The starting design is an antibody Fv modelled against the antitoxin HicB from Rothia dentocariosa, with its two chains resting on neighbouring parts of the target.

Target sequence: MSIPREELYTYRVEWSEEDQEFVGTVAEFPSLSCLADSSLDALSGIQQVVLQAIGILGEEGKPVPEPYRLRQEPPTHSQDRFFGW

Starting design: VH: EVQLQESGPSLVKPSQTLSLTCSVTGDSVSRLLLSWIRKFPGNKLEYMGYIRSDGETYYHPSLKSRISITRDTSKNQYYLQLNSVTTEDTATYYCASGSLKVWGAGTTVTVSS VL: DIVLTQSPATLSVTPGDSVSLSCRASQSVFTHLHWYQQKSHESPRLLIKYISLRVSGIPSRFSGSGSGTDFTLSINSVETEDFGMYFCQQNDELPYTFGGGTKLEIK

Backbone model:
Amino acid sequence: MSIPREELYTYRVEWSEEDQEFVGTVAEFPSLSCLADSSLDALSGIQQVVLQAIGILGEEGKPVPEPYRLRQEPPTHSQDRFFGW
Amino acid sequence: EVQLQESGPSLVKPSQTLSLTCSVTGDSVSRLLLSWIRKFPGNKLEYMGYIRSDGETYYHPSLKSRISITRDTSKNQYYLQLNSVTTEDTATYYCASGSLKVWGAGTTVTVSS
Amino acid sequence: DIVLTQSPATLSVTPGDSVSLSCRASQSVFTHLHWYQQKSHESPRLLIKYISLRVSGIPSRFSGSGSGTDFTLSINSVETEDFGMYFCQQNDELPYTFGGGTKLEIK
Repeated sequence: MSIPREELYTYRVEWSEEDQEFVGTVAEFPSLSCLADSSLDALSGIQQVVLQAIGILGEEGKPVPEPYRLRQEPPTHSQDRFFGW
Repeated sequence: EVQLQESGPSLVKPSQTLSLTCSVTGDSVSRLLLSWIRKFPGNKLEYMGYIRSDGETYYHPSLKSRISITRDTSKNQYYLQLNSVTTEDTATYYCASGSLKVWGAGTTVTVSS
Repeated sequence: DIVLTQSPATLSVTPGDSVSLSCRASQSVFTHLHWYQQKSHESPRLLIKYISLRVSGIPSRFSGSGSGTDFTLSINSVETEDFGMYFCQQNDELPYTFGGGTKLEIK
């Protein structure tokens, strides 16, 4: 697949009253954030912080979190979701 | 837009209490993360502590026995109190908010006998 | 406490030179390394956040790079308004700490 891994992570942007800035976060990296003056810049910023984090983890020989959307759960037998018939 | 301004004495004698005020405009002190930082002669910066929007404080361990950070919502100010000062507390004191993006202009305090 | 060691202490250059300022952390600070500029009689100004992200309005001649312990602020083609003090700062763990600073001065 040619989709970059960092684009598959779950991002959120919210306003921080304490910081008076938008804060970008990512579910797979709970300790990371990026503060910015606009919601677009917070989203772009947290994606760049994630790229930095992946590089650092690689240099330190540490595992990189798997994106939640790539997790496979077996369907239950009675679930009709994957072909809907 | 949040703006910060320090005020207080420029000269304090050893063993006295240093009391500084930061006046805040642009938002309420009750909603902001508010910090104190100082710069010693020789350009060493020290993060002294903060007060959070919920009133919780953090103090640098080396200062914990002597420091107090408080606020007054009606005046929209927050305060630094540093007890039992010595000449080693001579510094420029800054208030700052949020992620240390917004800073006051700083106030220089000399502790001299 | 995390110690941030900046080098050199003073960097004397002519406008137009390109320079690199070093900041080394005593332990990994992950991505939580930031750079401030402080000119004479001014308060610190945030330049770079999270190793390499320029704050809005900061000229592109400023750039940051590094890994969890070894960081660099680069100024490509120094201009006269760039002279002053530069500090790195970590907020990975409390107490937050600053480097000792590098003074950028005219040769």

Residues are numbered sequentially along each chain, not by an antibody scheme. The heavy chain meets the target's acidic stretch from E17 to E21 and reaches D37. The light chain lies along the target helix running through G45 to E60 and touches the segment from L32 to L35. Every structure and outcome here is a computational prediction, and none has been measured in the laboratory. Each candidate makes one substitution in the template, the best design so far, and is compared with it.

Light-chain F30→Y, in CDR-L1, is predicted to be harmful. The phenylalanine rests against target L32, A53, I56 and L57. Tyrosine keeps only I56 from that group and hydrogen-bonds to target K62, while light-chain Y50 loses its backbone hydrogen bond to Q52. The hydroxyl probably suits this nonpolar patch poorly, and a new salt bridge from light-chain K49 to E21 does not compensate. The template keeps F30.

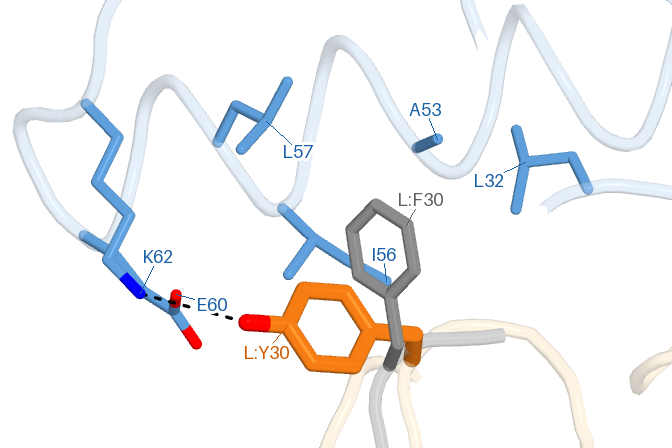
Light-chain F30→Y is shown with the old side chain in gray, the new one in orange, and target L32, A53, I56, L57, E60 and K62 in blue. Dashes in these pictures mark polar contacts in a single prediction; the text goes by what most predictions agree on, which may be fewer bonds.

Heavy-chain G98→Y, in CDR-H3, is predicted to be very harmful. Glycine only grazes target E18 and D19, and with tyrosine in its place the binder cannot be positioned reliably. That leaves no contacts to interpret, though the site may lack room for a side chain or need glycine's backbone flexibility. G98 stays.

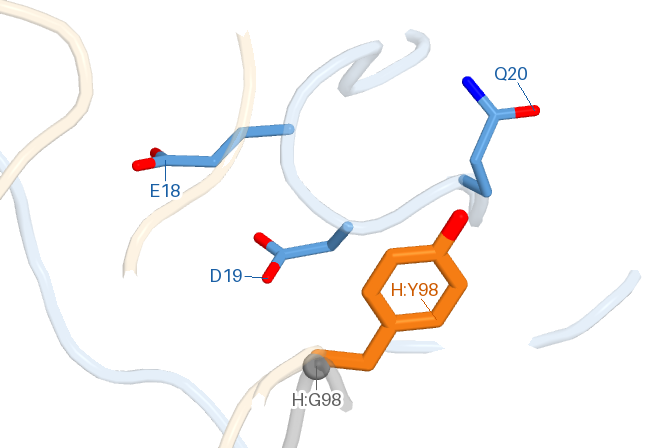
Heavy-chain G98→Y is shown beside target E18, D19 and Q20.

In CDR-H2, heavy-chain R52→K is predicted to be harmless, with no real gain either. Arginine forms a salt bridge with target E18, whereas the shorter lysine hardly reaches it. The bridge apparently adds little, perhaps because heavy-chain R31, L33 and S53 also hold E18. The template is unchanged.

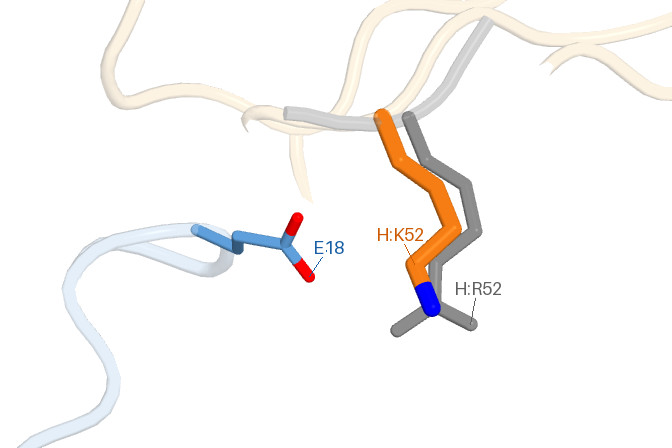
Heavy-chain R52→K is shown with target E18.

The prediction for heavy-chain L33→R, in CDR-H1, is that it is helpful. Leucine lies against target E18 and shares a backbone-to-backbone hydrogen bond with it. Arginine preserves both interactions and adds a salt bridge to D19. Its long stem seems to do the leucine's job while its charged tip pairs with the neighbouring acid. This candidate becomes the template.

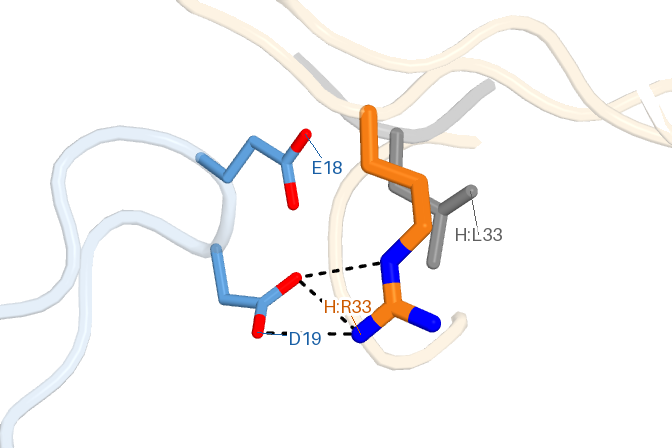
Heavy-chain L33→R is shown with target E18 and D19.

Heavy-chain K101→Y, in CDR-H3, is predicted to be strongly harmful. In this template the lysine forms a salt bridge with target D37, which the uncharged tyrosine merely brushes. Heavy-chain S53 also loses its backbone hydrogen bond to E18, although light-chain S67 gains a hydrogen bond to E59. Losing a positive charge beside an acidic surface is the likely cost, and K101 is retained.

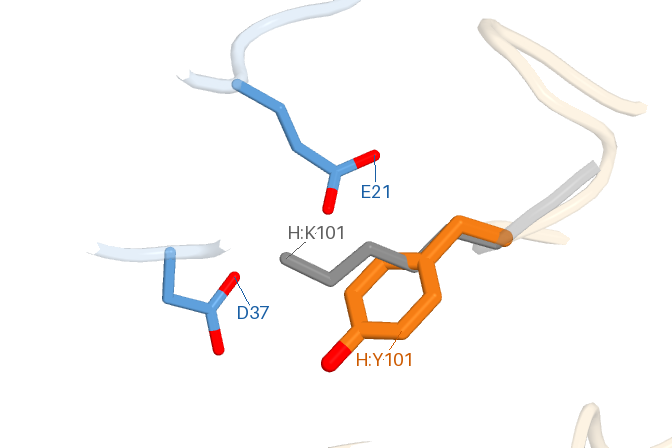
Heavy-chain K101→Y is shown near target E21 and D37.

For light-chain I51→F, in CDR-L2, the predicted effect is very harmful. Both side chains lie against target Q52, but the surroundings change. Light-chain F30 loses L57, T31 loses A53, and Y50 loses its backbone hydrogen bond to Q52. Light-chain K49 picks up contacts with E21 and L35, and light-chain S56 with D37. The larger ring appears to shift the light chain's seat on the helix, so I51 stays.

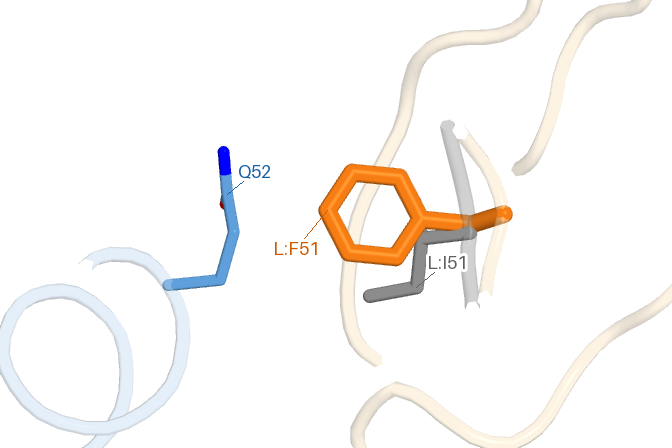
Light-chain I51→F is shown against target Q52.

Light-chain F30→L is predicted to be helpful. Leucine gives up the phenylalanine's contact with target L32 but still covers A53, I56 and L57. No new contact at this position explains the gain. Taken with the tyrosine result, it suggests that a compact, wholly nonpolar side chain fits this helix face better than a ring. The candidate becomes the template, which now carries heavy-chain R33 and light-chain L30.

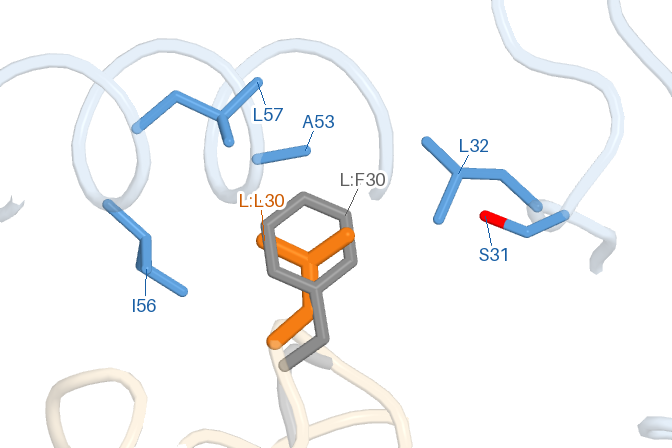
Light-chain F30→L is shown among target S31, L32, A53, I56 and L57.

Made in this updated template, heavy-chain K101→Y is predicted to be harmful. Here the lysine lies against target E21 and forms salt bridges with E21 and D37, while tyrosine finds no lasting partner. Contacts that this template makes with the target's C-terminal tail also go: heavy-chain R33 leaves W85, and light-chain Y96 loses its hydrogen bond to the F83 backbone. Both backgrounds point to a need for positive charge here, and K101 remains.

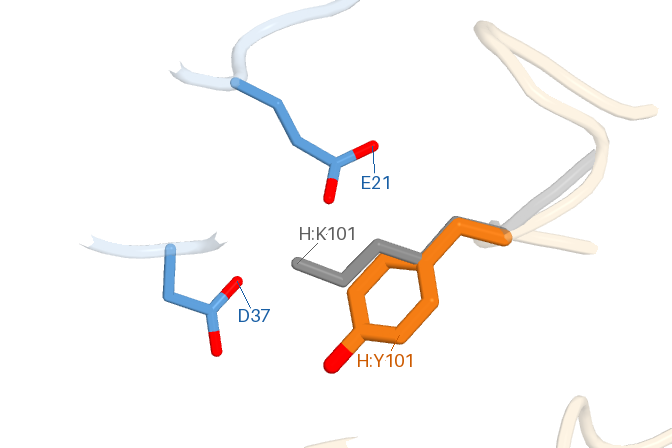
Heavy-chain K101→Y is shown in the updated template with target E21 and D37.

Heavy-chain R52→I comes out as harmless in the prediction, about level with the template. Isoleucine still rests on target E18 but cannot form arginine's salt bridge. As with lysine, losing that bridge costs little, which suggests that charge is optional at this position. With nothing gained, the template keeps R52.

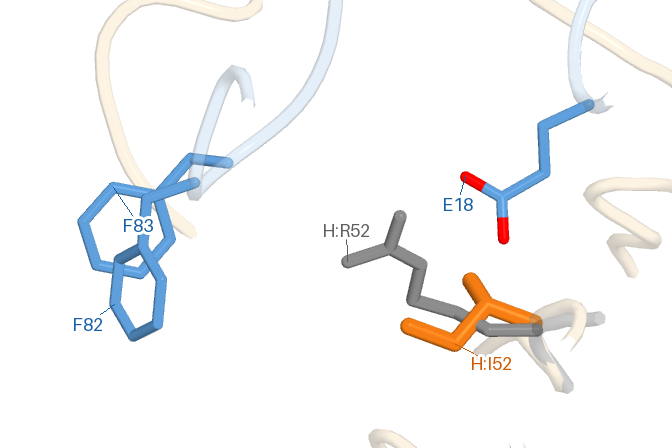
Heavy-chain R52→I is shown with target E18, F82 and F83.

Heavy-chain L32→N, in CDR-H1, is predicted to be harmful. Leucine sits against target Q20, whereas asparagine only skims E17, E18 and Q20. Heavy-chain D27 moves away from E17, easing a like-charge contact, but loses its hydrogen bond to Q20. Heavy-chain R31 loses its backbone pairing with E18. The leucine probably holds the loop in place for these bonds, and it is kept.

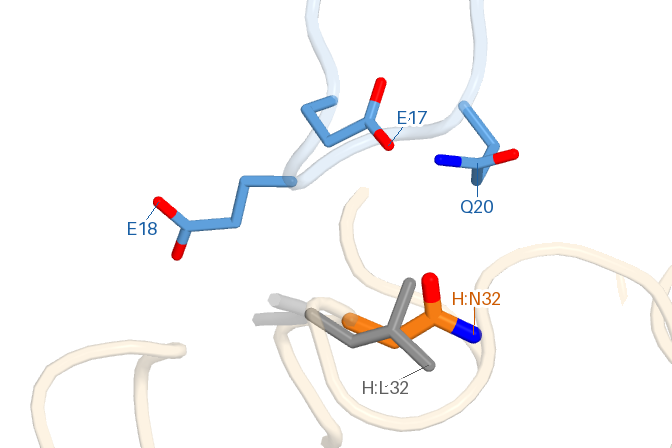
Heavy-chain L32→N is shown beside target E17, E18 and Q20.

In CDR-L3, light-chain N91→S is predicted to be harmless and leaves the design about where it was. Asparagine hydrogen-bonds to the backbone of target G84 and lies against G84 and W85. Serine moves the hydrogen bond to the W85 backbone and still touches that residue, while light-chain Y96 loses its bond to F83. The tail seems to accept either small polar side chain. N91 stays.

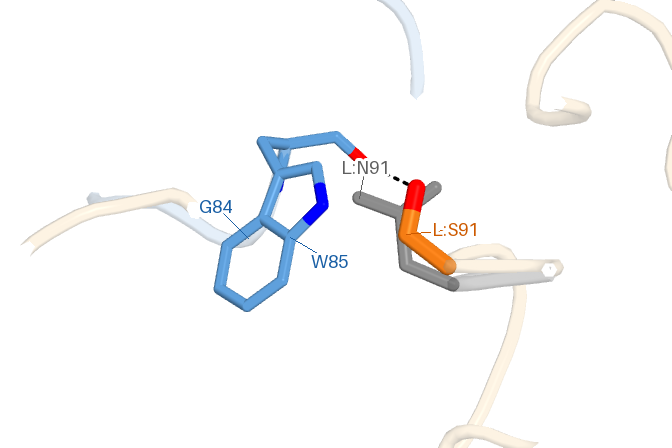
Light-chain N91→S is shown with target G84 and W85.

Light-chain T31→F, in CDR-L1, is predicted to be severely harmful. Threonine sits against target V49, Q52 and A53. Phenylalanine keeps V49 and A53, leaves Q52, and spreads onto L32 and I56. Meanwhile light-chain L30 loses A53 and I56, and light-chain S28 loses its hydrogen bond to E60. The ring appears to displace its own neighbours, a cost that a new salt bridge from light-chain K49 to E21 does not offset. The template keeps T31.

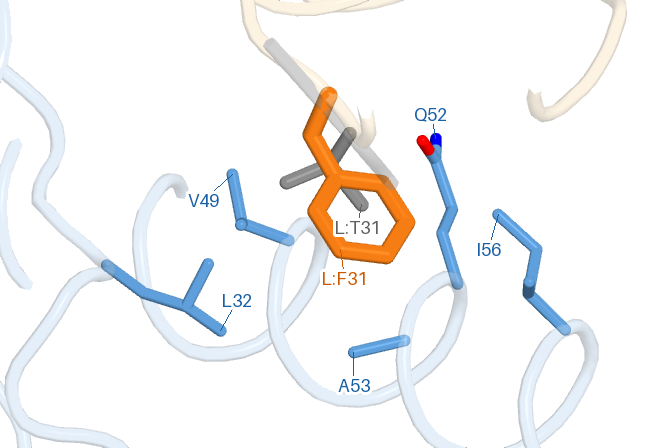
Light-chain T31→F is shown among target L32, V49, Q52, A53 and I56.

In the same loop, light-chain S28→P is predicted to be very harmful. Serine hydrogen-bonds to target E60, but proline has no donor and makes only glancing contact. Light-chain L30 loses L57 and T31 loses A53, so proline's rigid backbone may also reshape the loop. Elsewhere, light-chain Y50 bonds to the W85 backbone and light-chain S67 touches I56, but heavy-chain R33 comes close to the like-charged target R81. S28 is retained.

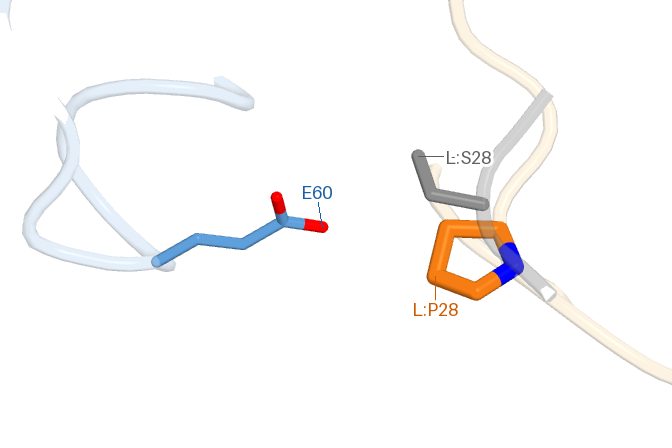
Light-chain S28→P is shown with target E60.

Heavy-chain G98→E is predicted to be strongly harmful. Glycine lies at the edge of contact with target E18, D19 and W85, while glutamate presses against D19 and Q20. Heavy-chain S99 loses its hydrogen bond to E21, and both it and heavy-chain R33 leave W85. Another acid is probably unwelcome here, but uncharged tyrosine also fared badly, so limited room or a need for glycine's flexibility better explains both results. G98 stays.

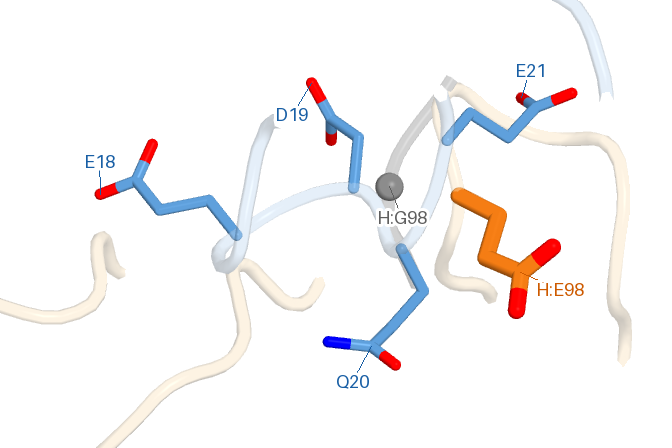
Heavy-chain G98→E is shown beside target E18, D19, Q20 and E21.

Heavy-chain R52→H is predicted to be harmful. Histidine still rests on target E18 and replaces the salt bridge with a hydrogen bond. Since lysine and isoleucine lose the bridge without penalty, these local contacts do not explain the result. Light-chain Y50 and Y96 lose their hydrogen bonds to the L35 and F83 backbones, which may reflect a wider shift. The template keeps R52.

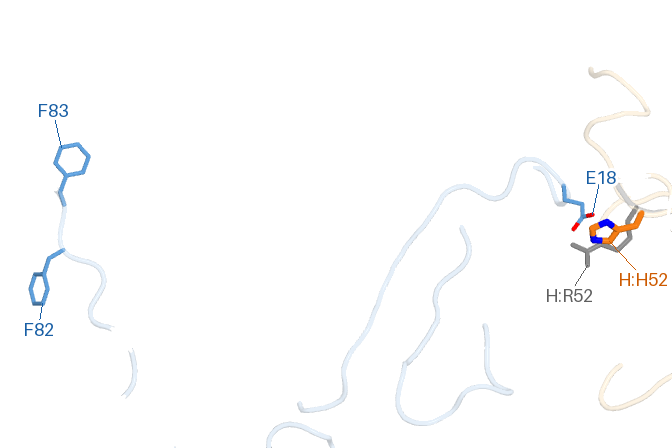
Heavy-chain R52→H is shown with target E18, F82 and F83.

The best design overall carries heavy-chain L33→R and light-chain F30→L. It is predicted to be far better than the start, and its interface is modelled with confidence.

Final design: VH: EVQLQESGPSLVKPSQTLSLTCSVTGDSVSRLRLSWIRKFPGNKLEYMGYIRSDGETYYHPSLKSRISITRDTSKNQYYLQLNSVTTEDTATYYCASGSLKVWGAGTTVTVSS VL: DIVLTQSPATLSVTPGDSVSLSCRASQSVLTHLHWYQQKSHESPRLLIKYISLRVSGIPSRFSGSGSGTDFTLSINSVETEDFGMYFCQQNDELPYTFGGGTKLEIK

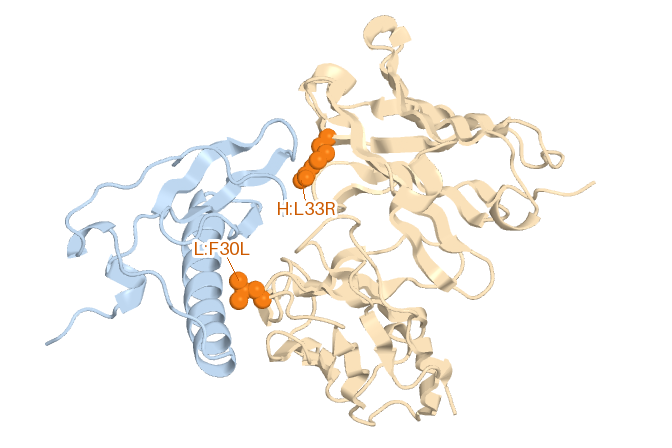
The whole final complex is shown with the target in pale blue, the binder in pale orange, and the side chains that differ from the start as orange spheres.

On the acidic side of HicB, the predictions favor well-placed positive charge: arginine at heavy-chain 33 for target D19, and lysine at heavy-chain 101 for E21 and D37. They also favor leucine at heavy-chain 32 against Q20 and glycine at heavy-chain 98. Heavy-chain 52 is more permissive, accepting arginine, lysine or isoleucine, though histidine fares worse. At the target's tail, light-chain 91 can be asparagine or serine.

Along the helix, the predictions favor modest side chains: leucine at light-chain 30 for target A53, I56 and L57, threonine at 31 for V49, Q52 and A53, isoleucine at 51 for Q52, and a hydrogen-bonding serine at 28 for E60. They argue against aromatic rings at light-chain 30, 31 and 51, proline at light-chain 28, a bulky or acidic residue at heavy-chain 98, and giving up the leucine at heavy-chain 32 or the charge at heavy-chain 101.